# Mutating a minibinder against a putative tail fiber assembly protein

The target is a putative tail fiber assembly protein from Enterobacterales, or possibly one domain of it.

Target sequence: MGKMRVAGADGLPAWGDIPPAPPPTLEQLQQQAESQKWSLIQPIRGKIEPLQDAVYLNIATDEEIVALTEWHRYRLALYRVDCTTAPDVQWPEQPK

Starting minibinder: SLAEEFDLTQEEFEAIEEEVKELFKIGKGGGNKEIFEKLVEEIFKDFFPNPEEGRKFLESILARLES

Here is the predicted structure of the unmutated complex.
Amino acid sequence: MGKMRVAGADGLPAWGDIPPAPPPTLEQLQQQAESQKWSLIQPIRGKIEPLQDAVYLNIATDEEIVALTEWHRYRLALYRVDCTTAPDVQWPEQPK
Amino acid sequence: SLAEEFDLTQEEFEAIEEEVKELFKIGKGGGNKEIFEKLVEEIFKDFFPNPEEGRKFLESILARLES
Repeated sequence: MGKMRVAGADGLPAWGDIPPAPPPTLEQLQQQAESQKWSLIQPIRGKIEPLQDAVYLNIATDEEIVALTEWHRYRLALYRVDCTTAPDVQWPEQPK
Repeated sequence: SLAEEFDLTQEEFEAIEEEVKELFKIGKGGGNKEIFEKLVEEIFKDFFPNPEEGRKFLESILARLES
């Protein structure tokens, strides 16, 4: 039977098989979903702020008002995403 | 509390309050009241079981912000 040494970053050589990586736990899948949720939320401020400014200055087009509405709705929907349903999380559709 | 009445977590309630606060700035900018009301209606239309409940909820939040 063949044997193979495995070098680790800081470990001793080990005999035998390297066990396969365990599948993600439910907790890990939920954490991954949570990370995705916040990564989608974080940039939305940059989409909203210029549109809000245009409306505040009374120079927004109708299309910009619609876009402002869509980004607010998307951010609210993201806040309500239930990450405990991982891996079958339902994500809202991002505006254009 | 309003959060419990609408089955919202504290985080969801704070997010909604911040959304209303940002939108309220538009309404205070003279002549933008119609745009503010339109935006509020569209943004929150599916959030409440009927428009009357949504209006009462949002008026309560706005009253808190006007202080």

Every structure and binding effect here is an estimate from structure prediction, and none has been measured.

## The face around L76 and R75

With I16M in place, predicted binding is stronger than for the starting design. The isoleucine, on the binder's helix 2, packs against the target's L76, and methionine does the same. Its longer, more flexible side chain may fit the leucine better, though the contacts alone don't explain the gain. This variant becomes the baseline, the best design so far and the one the next mutation is made on.

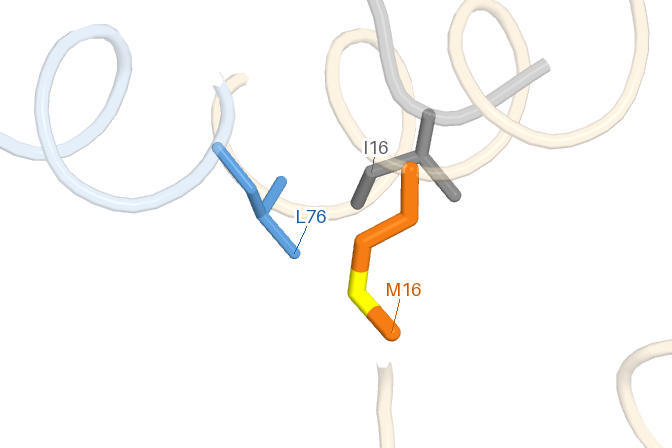
I16M beside the target's L76, with the old side chain in gray, the new one in orange and target residues in blue. Dashes in these pictures mark polar contacts in a single prediction; only those that persist from model to model count as bonds in the text.

For F47H, the predicted outcome is no real change in affinity. The phenylalanine on binder helix 3 lies against the target's L76 and R80. Histidine keeps both contacts and adds a hydrogen bond to R80, while the binder's E42 loses its backbone hydrogen bond to the target's R73. These changes may offset each other, and the baseline keeps F47.

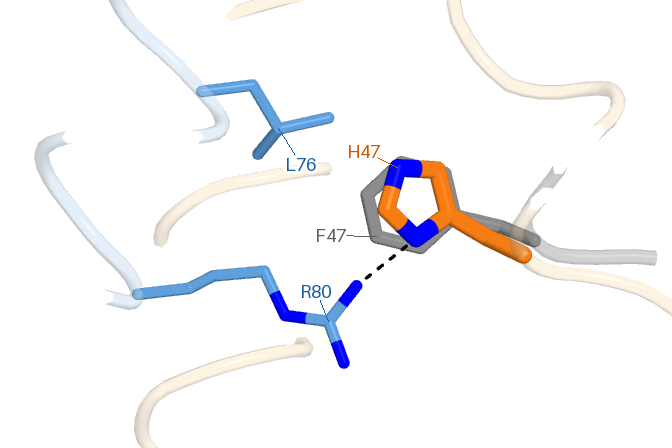
F47H with the target's L76 and R80.

E19S is a predicted gain for binding. The glutamate on helix 2 forms a salt bridge with the target's R75, hydrogen-bonds to H72 and packs on L76. Serine gives up the charge and the packing but hydrogen-bonds to both H72 and R75, and the binder's E11 now rests on the target's Y79. A small polar group may sit more comfortably here, especially as the binder's E22 already pairs with R75. E19S is carried forward.

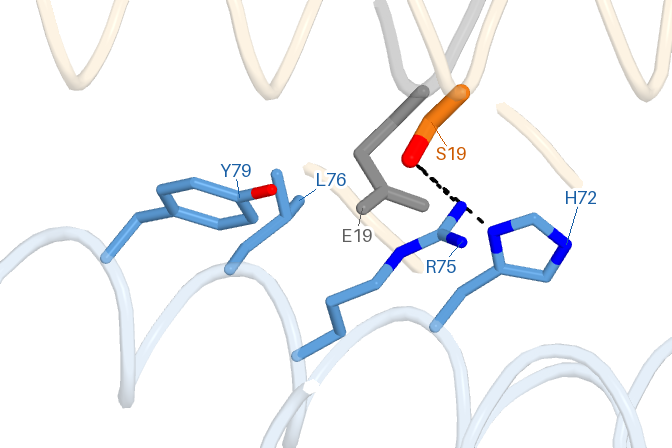
E19S with the target's H72, R75, L76 and Y79.

## The hydrophobic patch and the periphery

What happens to modelled binding with K25A is that it stays put. The lysine on helix 2 only grazes the target's Y56, as does the alanine, so its length and charge seem to contribute little. The baseline is unchanged.

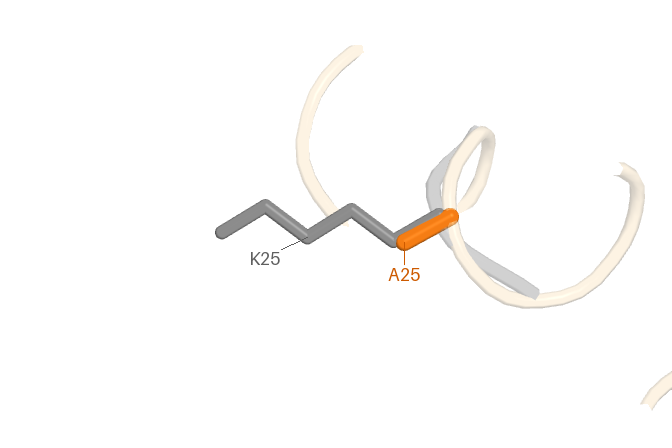
K25A, with no target residue close enough to be drawn.

My read on the prediction for L39I is a probable gain in affinity. Leucine at this helix 3 position packs on the target's L68, whereas isoleucine meets I65 and T69. The binder's L23 now reaches L68, and its D46 gains a backbone hydrogen bond to the target's R80, although binder residues I43 and F44 lose their packing on T69 and L76, respectively. Moving the side chain's branch nearer the backbone may let the helices settle into a better fit. L39I joins the baseline.

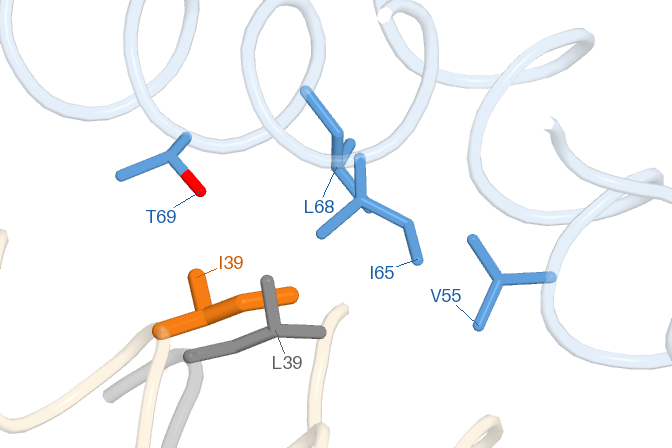
L39I with the target's V55, I65, L68 and T69.

With S67Q, binding is predicted to be about the same as for the baseline. This is the binder's last residue, and neither serine nor glutamine makes lasting contact with the target. The serine stays.

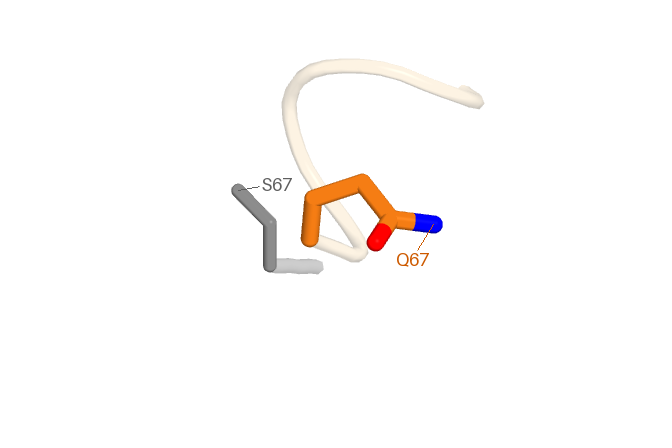
S67Q, with no target residue near enough to show.

## Helix 3 along R73 and R80

For E18Q and F47Y together, the prediction is essentially unchanged affinity. On helix 2, the glutamate has no stable partner and the glutamine merely brushes the target's R75. Tyrosine keeps the phenylalanine's packing on L76 and R80 and adds hydrogen bonds to the target backbone at L76 and A77, while the binder's I43 regains T69. As with histidine, extra hydrogen bonding from this ring brings no evident net benefit. Neither mutation is kept.

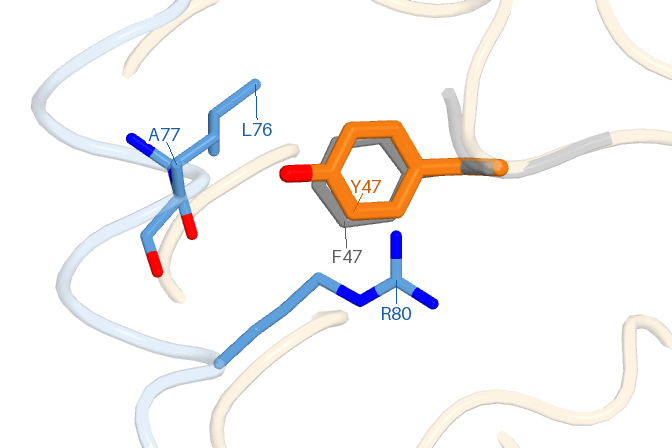
F47Y with the target's L76, A77 and R80.

I43V is binding-neutral in the model. Isoleucine on helix 3 packs against the target's H72, R73 and L76. Valine touches these and T69 as well, and the binder's F44 returns to L76. Slightly closer packing around the site may make up for the missing carbon. The baseline retains I43.

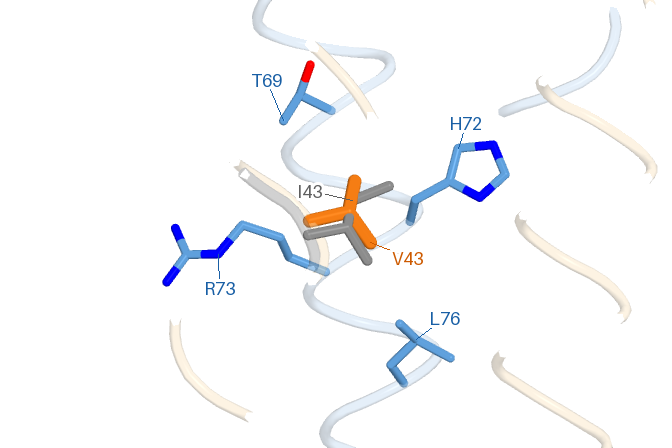
I43V with the target's T69, H72, R73 and L76.

With I43W and F47L combined, predicted binding drops sharply. The original residues together cover the target's H72, R73, L76 and R80, but the variant cannot be placed reliably, so its contacts are unknown. Tryptophan may be too bulky where isoleucine and valine both fit, or leucine may be a poor substitute for a ring at 47. The two effects can't be separated, and both mutations are dropped.

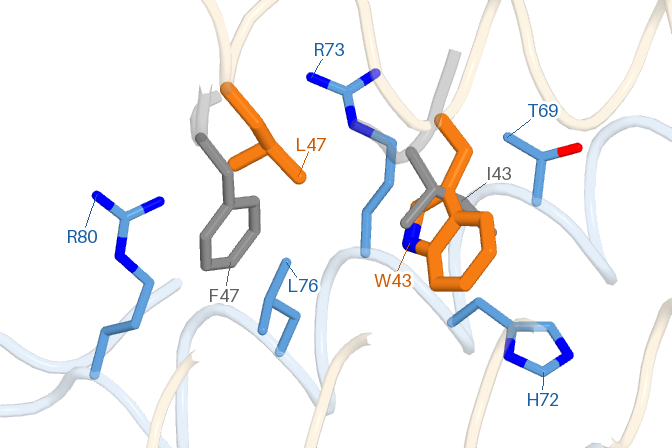
I43W and F47L with the target's T69, H72, R73, L76 and R80.

## Helix 2 near Y79 and Q52

I read E11K with A15D as a likely gain in predicted affinity. The binder's E11 forms a salt bridge with the target's K37 and packs on Y79, while lysine instead hydrogen-bonds to the Y79 backbone. Aspartate at 15 packs on Y79 as alanine does, and the binder's E18 gains a hydrogen bond to that tyrosine.

There are losses too: the binder's E12 stops packing on R80, M16 leaves L76, and S19 loses its hydrogen bond to H72. The polar contacts around the target's Y79 may outweigh these, but neither mutation can be credited alone. Both enter the baseline.

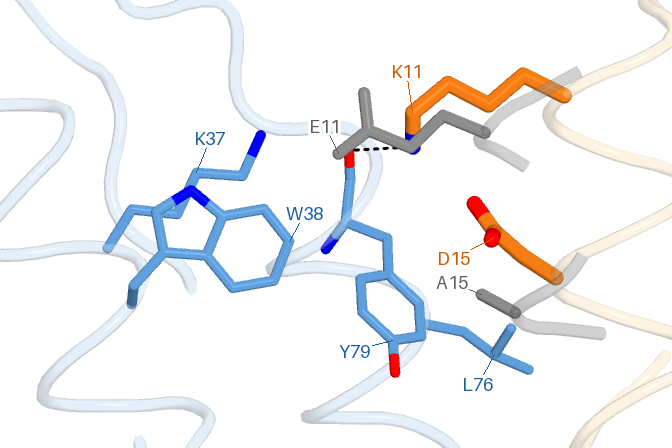
E11K and A15D with the target's K37, W38, L76 and Y79.

With E22K in place, modelled binding is far weaker than for the baseline. This helix 2 glutamate forms a salt bridge with the target's R75, packs on H72 and makes a backbone hydrogen bond to Q52. The lysine variant has no trustworthy bound structure. A plausible reason is that reversing the charge turns attraction to R75 into repulsion. E22 stays.

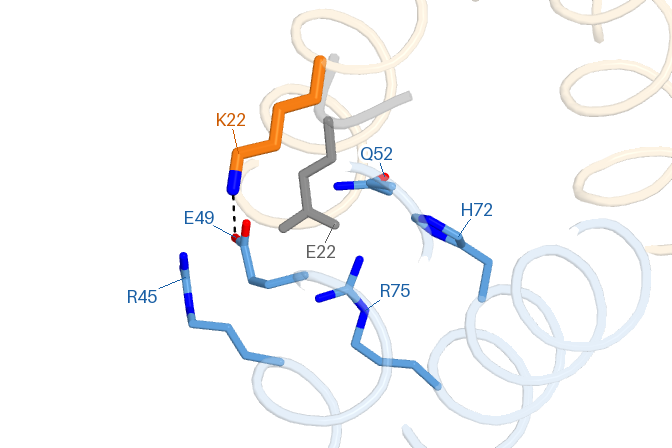
E22K with the target's R45, E49, Q52, H72 and R75.

## The loop by V55

For G31L, the predicted outcome is a loss of affinity. The glycine, in the loop between binder helices 2 and 3, has no regular contact with the target, whereas leucine packs on V55. The binder's M16 and S19 recover their contacts with L76 and H72, and its E42 gains a salt bridge to R73, but its I35 comes off the target's I65.

That loss may matter, or the loop may need backbone angles that glycine adopts more easily than leucine. The new contacts are evidently not enough, and G31 is retained.

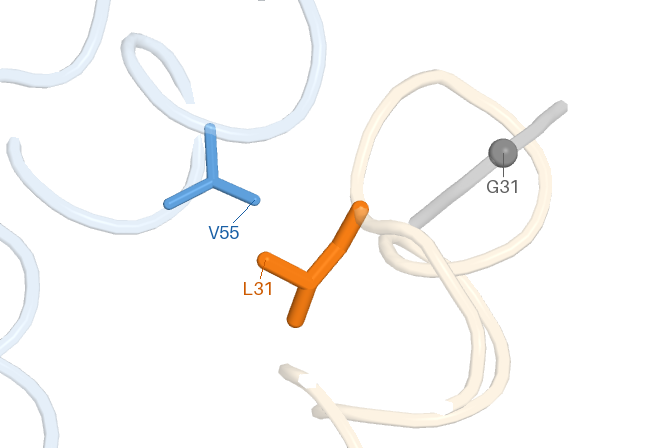
G31L near the target's V55, with the old binder laid onto the new pose.

## Along the length of helix 2

K11F is a large predicted loss for binding. The lysine's hydrogen bond to the backbone of the target's Y79 disappears, and phenylalanine finds no lasting partner. The binder also loses the hydrogen bonds from E18 to Y79 and from E22 to Q52, along with the packing of I35 on I65. It gains packing from E12 on R80 and from D15 and M16 on L76.

Both glutamate and lysine at 11 engage the target, so this position appears to suit a flexible polar side chain better than a rigid hydrophobic ring. K11 remains.

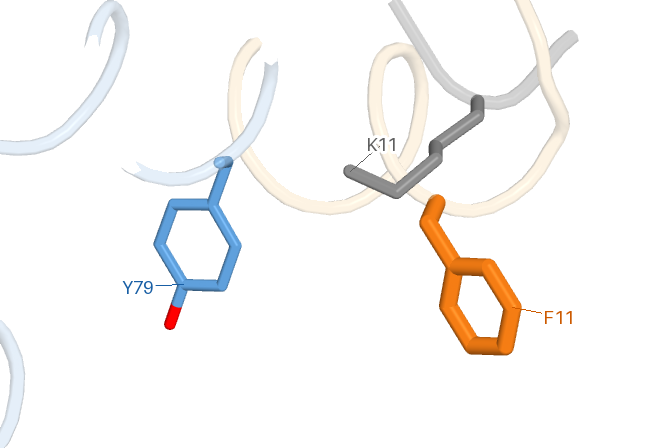
K11F with the target's Y79.

Under L23F, computed binding falls steeply. The binder's leucine packs against the target's L68 and H72, and with phenylalanine no dependable complex emerges. The larger, flat ring probably doesn't fit the space that leucine fills. The baseline keeps L23.

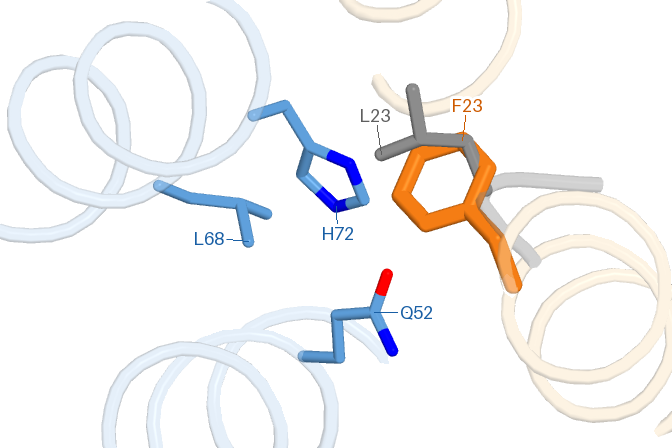
L23F with the target's Q52, L68 and H72.

My reading of I26L with K45E is a probable loss in predicted affinity. Isoleucine on helix 2 packs on the target's Q52 and V55, and leucine extends this to Y56. On helix 3, the lysine has no consistent contact and the glutamate just skims the target's R73. The binder's M16 and S19 also regain L76 and H72. These contacts don't explain the decline, and either mutation could be responsible. Neither is kept.

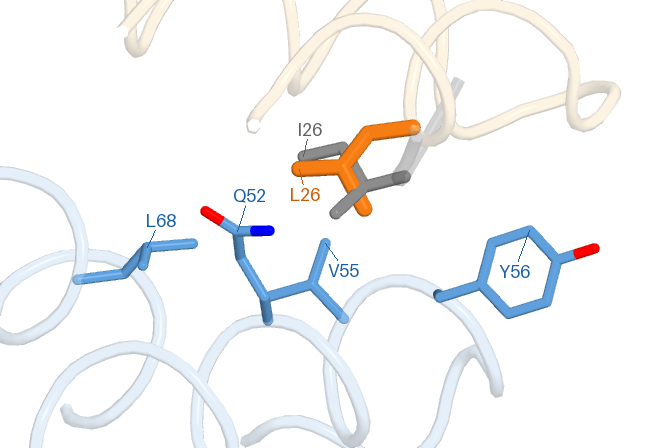
I26L with the target's Q52, V55, Y56 and L68.

## Helix 3 against T69 and I65

With E42T and E59K in place, expected binding is about level with the baseline. Threonine at 42 packs on the target's T69 just as glutamate does, suggesting that this contact needs no charge. Position 59, on binder helix 4, has no settled contact with the target as either glutamate or lysine. The baseline stands.

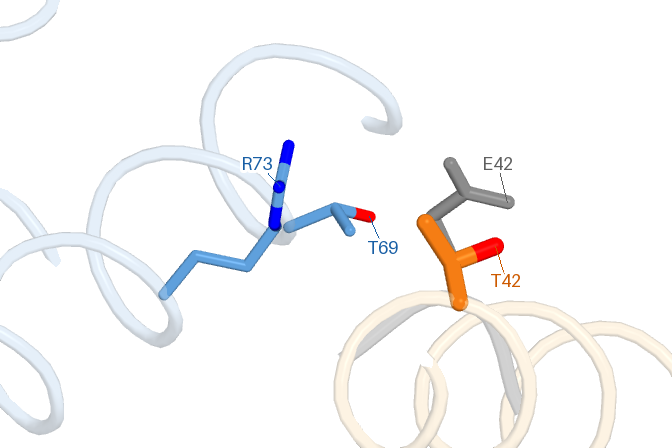
E42T with the target's T69 and R73.

For I35T, the model predicts a loss of affinity. Isoleucine on helix 3 packs against the target's I65, while the smaller, polar threonine only grazes I65 and V55. The binder's I43 picks up T69, but its D46 loses the backbone hydrogen bond to R80. This patch probably needs a full hydrophobic side chain to cover it, and I35 is kept.

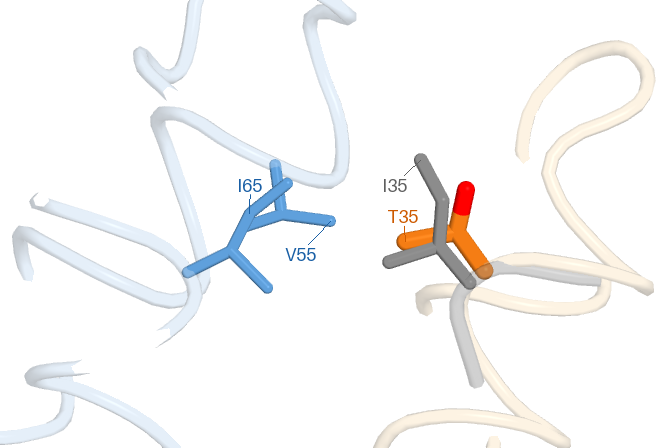
I35T with the target's V55 and I65.

## What the target wants from a binder

The best design carries I16M, E19S, L39I, E11K and A15D. It is predicted to bind far better than the starting design, and its interface is modelled with confidence.

Final sequence: SLAEEFDLTQKEFEDMEESVKELFKIGKGGGNKEIFEKIVEEIFKDFFPNPEEGRKFLESILARLES

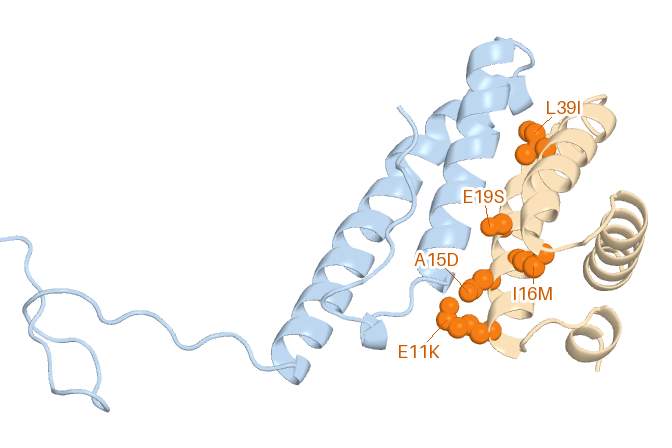
The final complex, with the target in pale blue, the binder in pale orange and the side chains that differ from the start as orange spheres.

The predictions favor medium-sized aliphatic side chains over the target's V55, I65, L68, T69 and H72. On the binder, these are leucine at 23, isoleucine at 26, 35 and 39, and isoleucine or valine at 43. Position 47 needs to cover the target's L76 and R80, and phenylalanine, histidine and tyrosine all appear to serve.

Around this core, the predictions favor acids facing the target's arginines: binder E22 with R75, D46 with R73 and E12 with R80. Of these, only E22 is tested by mutation. The target's Y79 is met by the binder's polar K11, D15 and E18, and the backbone of V55 by a hydrogen bond from the binder's N32. Serine at 19 and methionine at 16 each improve predicted binding when introduced, though neither holds a steady contact in the final model.

The changes to avoid, going by the predictions, are a positive charge at binder position 22, phenylalanine at 11 or 23, threonine at 35 and leucine in place of the loop's G31. The pairs I43W with F47L and I26L with K45E are also disfavored. The mutations tried at 25, 42, 59 and 67 make little difference. An extra contact is not reliably an improvement here, and the predictions seem to reward side chains whose size and charge match the surface they face.